Mutations in a minibinder designed against an S23 ribosomal protein

A phenylalanine on one of the target's helices lay at the heart of the binding site, with leucines nearby, basic side chains along the same helix and an aspartate beside a short polar loop. The target was an S23 ribosomal protein from Bacteroidota, and the binder was a 70-residue minibinder. All structures and outcomes described here were computed, and none was confirmed by experiment.

Target sequence: MTHNFKELKIWQLGLEIARLSYKVTRTFPDEEKYVLTSQIRRAAISIPSNIAEGSGRSTDSQFCHFLDISLGSSCELETQMILAFEFNYFDKTHFETFNELIGEFRRRTRSFKSKLQNQTR

Starting binder sequence: SMTKAERKERKRDLKDDIGMNSDVIVYYEDFIARGEYSEESVARERKEIAEAKAAIKEYSRQLAEVIGMD

The starting design engaged the target mainly through its first helix. Binder Asp16 formed salt bridges with target Arg107 and Arg108, while binder Met20, Asp23, Val24 and Tyr27 gathered around target Phe112. Farther along, the binder met target Asp60 and the loop preceding it. Each step introduced one mutation into the parent sequence, meaning the best design up to that point, and was judged against it.

In step 1, mutating arginine 34 to methionine, late in the binder's first helix, reduced predicted binding. Arg34 had hydrogen-bonded to the backbone of target Ser55 and Arg57, whereas methionine only grazed target His3. Binder Phe31 also lost its contact with target Thr59. A methionine side chain cannot donate hydrogen bonds, which probably made it a poor partner for exposed backbone. Arg34 was retained.

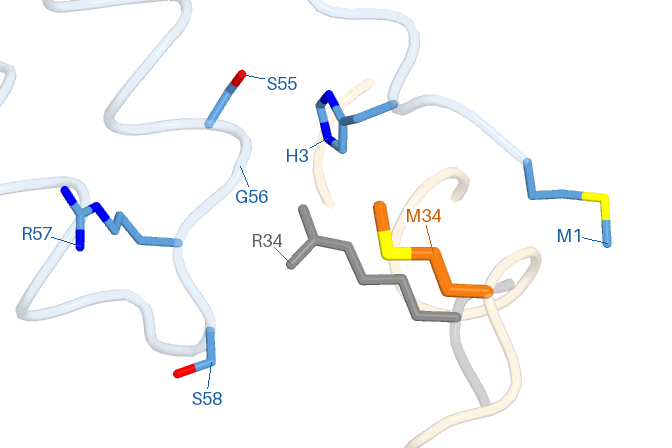
Arginine 34 (gray) to methionine (orange), with target residues in blue, including His3, Ser55, Gly56, Arg57 and Ser58. In every panel, a dashed line is a polar contact in that particular model; the text goes by what most predictions agree on, which may be fewer bonds.

Step 2 changed tyrosine 27 to serine in the first helix and gave a far poorer predicted binder. The tyrosine had hydrogen-bonded to target Asp60 and rested against that residue, Phe63, Phe112 and Leu116. With serine, the binder adopted a different pose, in which position 27 merely brushed target Ile45 and Ser49. Losing the large ring probably removed an anchor for the original arrangement, and the mutation was discarded.

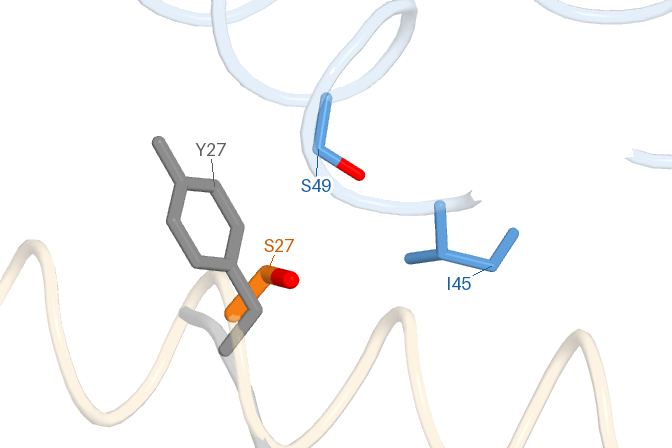
Tyrosine 27 to serine, with the old binder laid onto the new pose beside target Ile45 and Ser49.

When aspartate 23 was mutated to leucine in step 3, computed binding went down sharply. From the first helix, Asp23 had contacted target Leu8, Lys9 and Phe112 and hydrogen-bonded to the backbone of Lys9 and Ile10. The variant could not be placed reliably on the target, so its contacts remained unknown. Leucine is of broadly similar size but cannot accept hydrogen bonds from backbone amides, suggesting that the carboxylate was what mattered. Asp23 stayed.

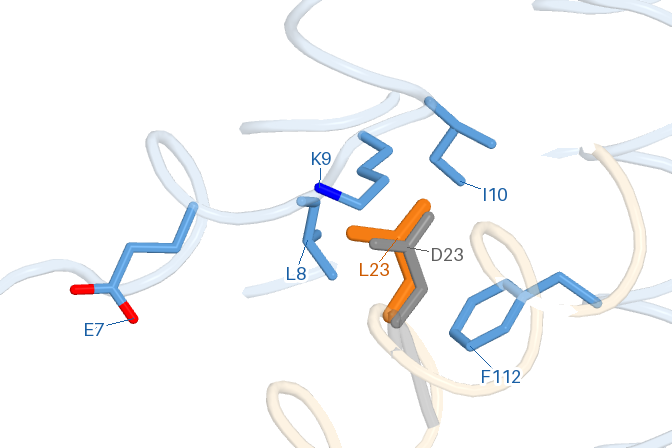
Aspartate 23 to leucine, with the variant laid onto the earlier pose beside target Leu8, Lys9, Ile10 and Phe112.

Step 4 converted phenylalanine 31 to lysine in the first helix, and predicted binding was improved. The ring had lain against target loop residues Ser58 and Thr59, whereas the lysine formed a salt bridge with target Asp60. A flexible, positively charged side chain apparently suited this polar, acidic edge of the site better than an aromatic one. The Lys31 variant became the parent sequence.

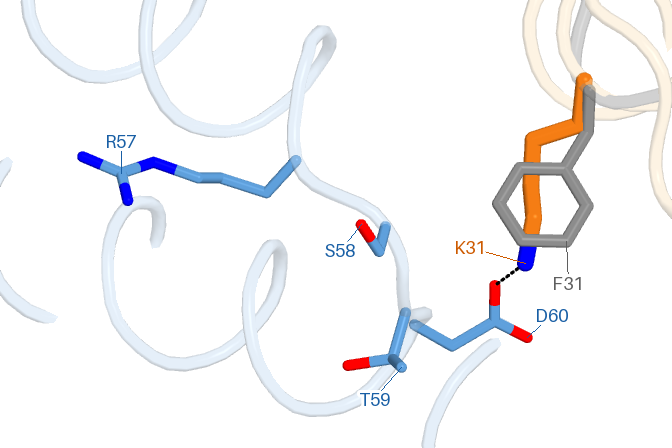
Phenylalanine 31 to lysine, with target Arg57, Ser58, Thr59 and Asp60.

Lysine 47 to glutamate, in the binder's second helix, left predicted binding essentially unchanged in step 5. Neither residue made a persistent contact with the target, which probably explained why even a charge reversal was tolerated. The parent sequence kept Lys47.

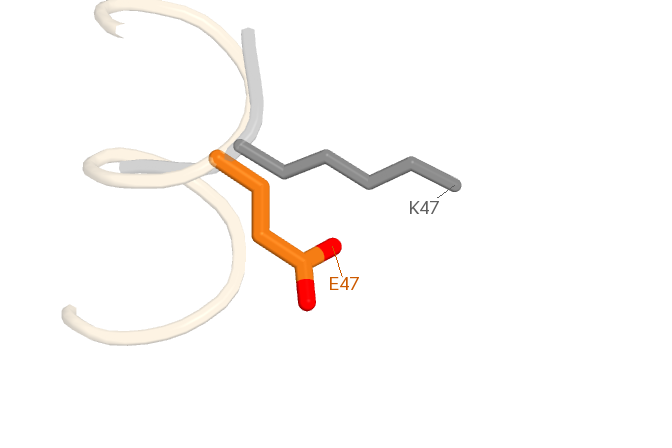
Lysine 47 to glutamate, with no target residue close enough to be drawn.

In step 6, serine 22 to isoleucine made no appreciable difference to computed binding. This first-helix serine had only skimmed target Lys9 in the parent sequence, and isoleucine settled against it more fully. Added contact was therefore not enough in itself, and the mutation was not carried forward.

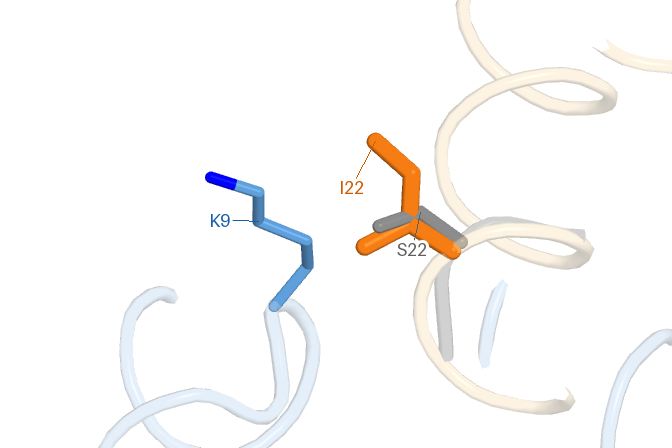
Serine 22 to isoleucine, beside target Lys9.

Step 7, serine 41 to aspartate in the second helix, was expected neither to help nor to hurt. The position had no lasting contact with the target before or after, so the new charge apparently found no partner. Ser41 remained.

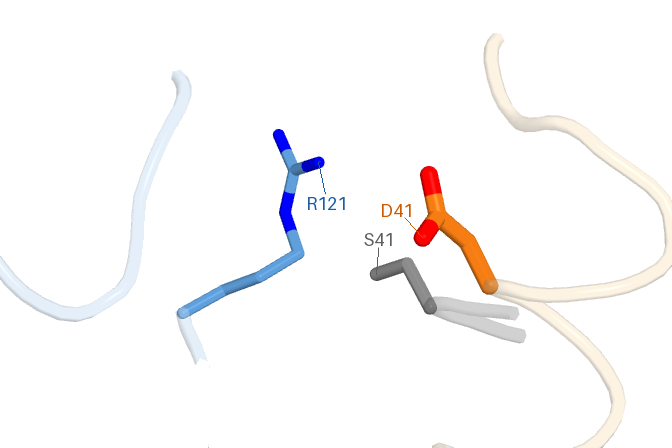
Serine 41 to aspartate, with target Arg121.

Mutating valine 24 to isoleucine in step 8 produced a comparable predicted binder. Both side chains reached from the first helix to target Phe112 and Lys115. The site seemed to have room for an extra carbon without gaining from it, and valine was kept.

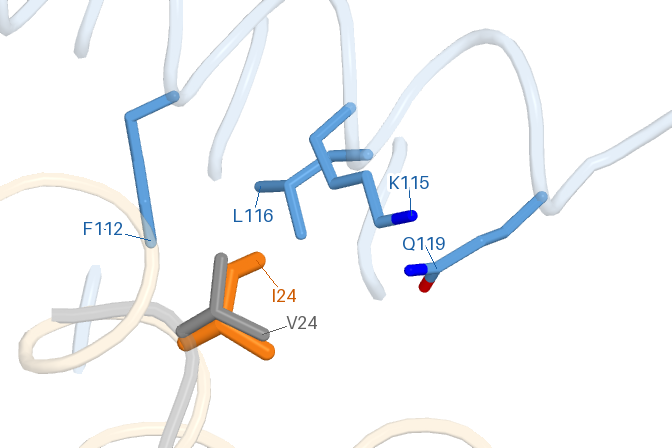
Valine 24 to isoleucine, with target Phe112, Lys115, Leu116 and Gln119.

With tyrosine 59 changed to lysine in step 9, computed binding stayed about level. Neither side chain at this second-helix position engaged the target consistently, so exchanging a ring for a charge presumably had little bearing on the interface. The mutation was set aside.

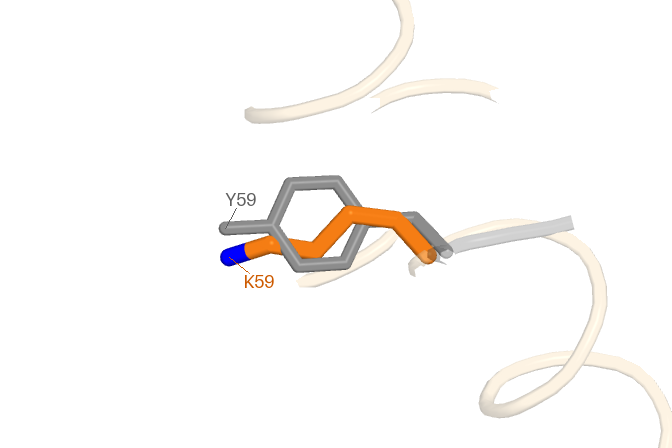
Tyrosine 59 to lysine, with no target residue near enough to appear.

Step 10 mutated tyrosine 27 to arginine, which was expected to reduce affinity greatly. The binder again took up a different pose, with arginine lying against target Ile45 in place of the tyrosine's contacts with target Asp60, Phe63, Phe112 and Leu116. Arginine might in principle have paired with Asp60, but it did not. Taken with the serine result, this suggested that neither a hydroxyl nor a long charged side chain could stand in for a ring in this largely nonpolar pocket. Tyr27 was retained.

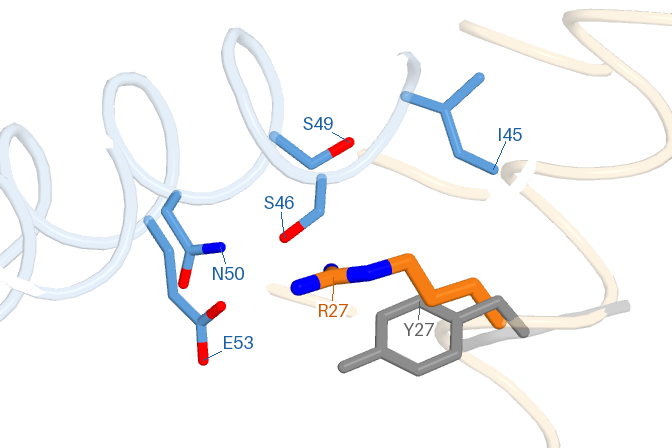
Tyrosine 27 to arginine, with the old binder laid onto the new pose near target Ile45, Ser46, Ser49, Asn50 and Glu53.

In step 11, lysine 15 to threonine in the first helix left predicted binding much as it was. The backbone of Lys15 had hydrogen-bonded to target Arg108, whereas threonine made only a glancing contact with that residue. The bond apparently contributed little, and the parent sequence stood.

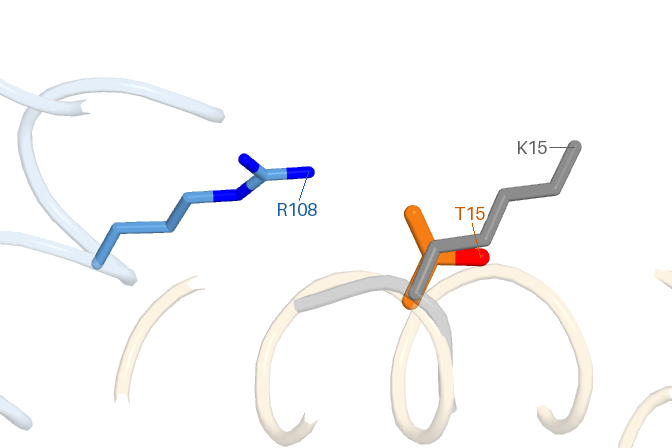
Lysine 15 to threonine, beside target Arg108.

Aspartate 17 to glutamate, also in the first helix, had no clear effect on expected affinity in step 12. Aspartate had lacked a stable target contact, and the longer glutamate just reached target Ser111. Elsewhere, binder Arg34 came to rest against target Gly56. These small additions brought no evident benefit, and Asp17 was kept.

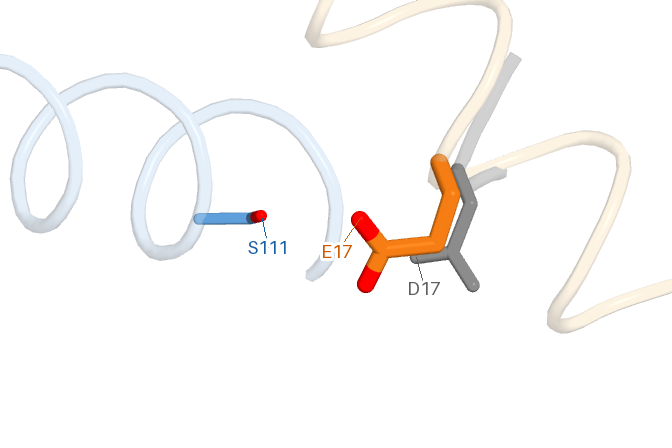
Aspartate 17 to glutamate, beside target Ser111.

Step 13 changed lysine 15 to histidine, and computed binding held steady. As with threonine, the backbone hydrogen bond to target Arg108 gave way to a marginal contact. The similar results for such different side chains suggested a permissive position at the rim of the interface. Lys15 again remained.

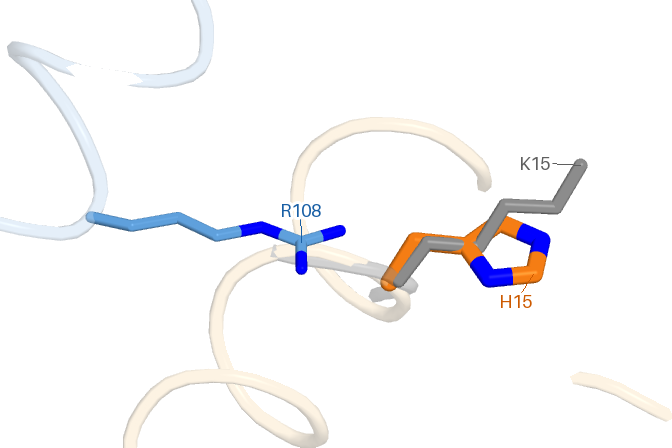
Lysine 15 to histidine, beside target Arg108.

In step 14, valine 26 to threonine gave neither a better nor a poorer predicted binder. Both residues sat against target Glu7 and Leu8 from the first helix. Threonine shares valine's branched shape, so shape may have mattered more here than strict hydrophobicity. The mutation was not adopted.

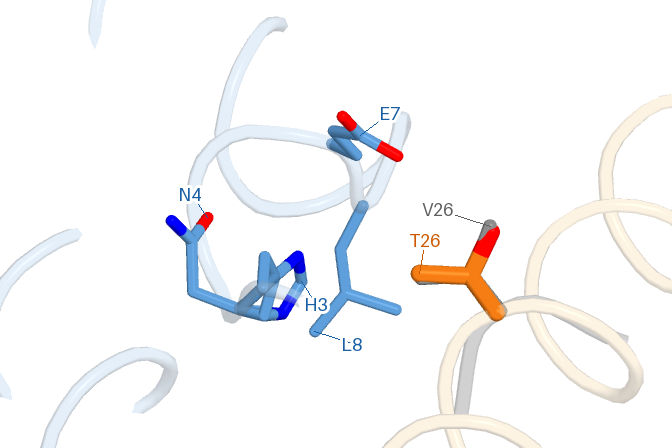
Valine 26 to threonine, with target His3, Asn4, Glu7 and Leu8.

When step 15 changed tyrosine 28 to arginine in the first helix, computed binding went up. Tyrosine had leaned on target Asp60 and hydrogen-bonded to it. Arginine instead formed a salt bridge with Asp60 and a hydrogen bond with target Gln119. Its charge and reach probably suited these polar partners, in contrast to the same substitution at neighboring position 27, which faced nonpolar residues. Arg28 joined Lys31 in the parent sequence.

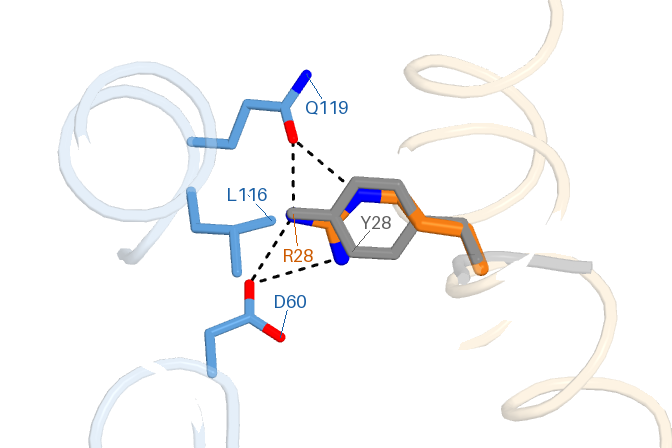
Tyrosine 28 to arginine, with target Asp60, Leu116 and Gln119.

Step 16, arginine 28 to leucine, was expected to hurt binding. The salt bridge with target Asp60 disappeared, and the hydrogen bond to target Gln119 dwindled to a faint touch. Binder Glu45 no longer sat close to the like charge of Asp60, but any relief was apparently too small to compensate. The result supported a role for polar bonding at position 28, and arginine was retained.

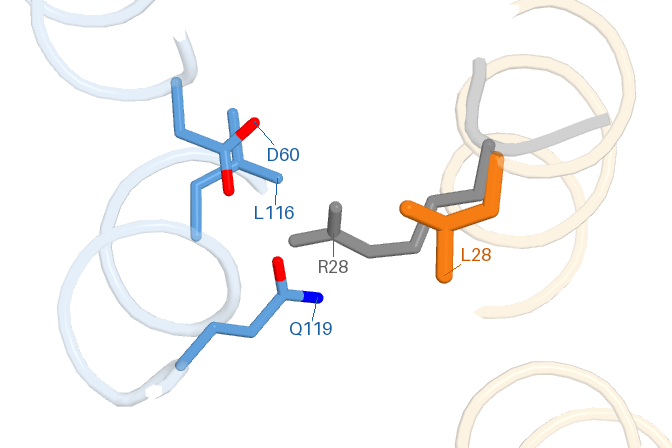
Arginine 28 to leucine, with target Asp60, Leu116 and Gln119.

The best design overall was the one from step 15, which combined phenylalanine 31 to lysine with tyrosine 28 to arginine. It was a far better predicted binder than the starting design, and its interface was modelled with confidence.

Final binder sequence: SMTKAERKERKRDLKDDIGMNSDVIVYREDKIARGEYSEESVARERKEIAEAKAAIKEYSRQLAEVIGMD

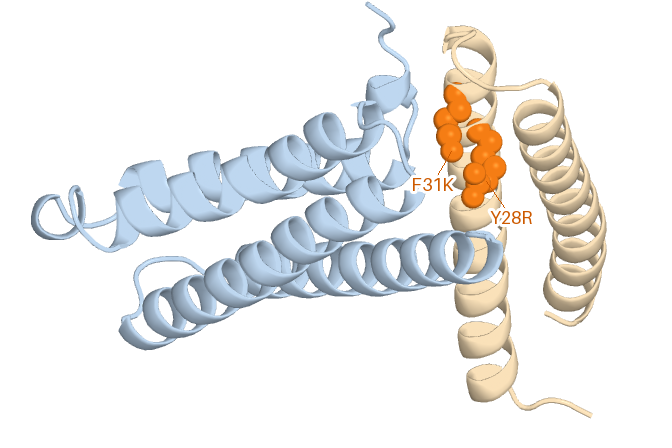
The whole final complex, with the target in pale blue, the binder in pale orange and the side chains that differ from the start, Arg28 and Lys31, as orange spheres.

Against this target, the predictions favored a helix anchored by Asp23 and Tyr27. Position 23 appeared to need a hydrogen-bond acceptor for the backbone of target Lys9 and Ile10. Position 27 appeared to need an aromatic ring against target Phe63, Phe112 and Leu116, with a hydroxyl within reach of Asp60. Both gains came from long, positively charged side chains, at binder positions 28 and 31, that paired with that same aspartate. At position 34, arginine bonded to the target backbone was preferred to methionine.

The modelled interface also included binder Asp16 against target Arg107 and Arg108, Met20 against target Phe112, Tyr37 bonded to the backbone of target Ser58 and Glu48 bonded to target Gln119, although none of these was tested by mutation. Similar branched side chains were interchangeable at binder positions 24 and 26, and the mutations at 15, 17, 22, 41, 47 and 59 made little difference. The predictions argued against putting nonpolar residues at positions 23, 28, 31 or 34, and against giving up the ring at position 27, even for a positive charge.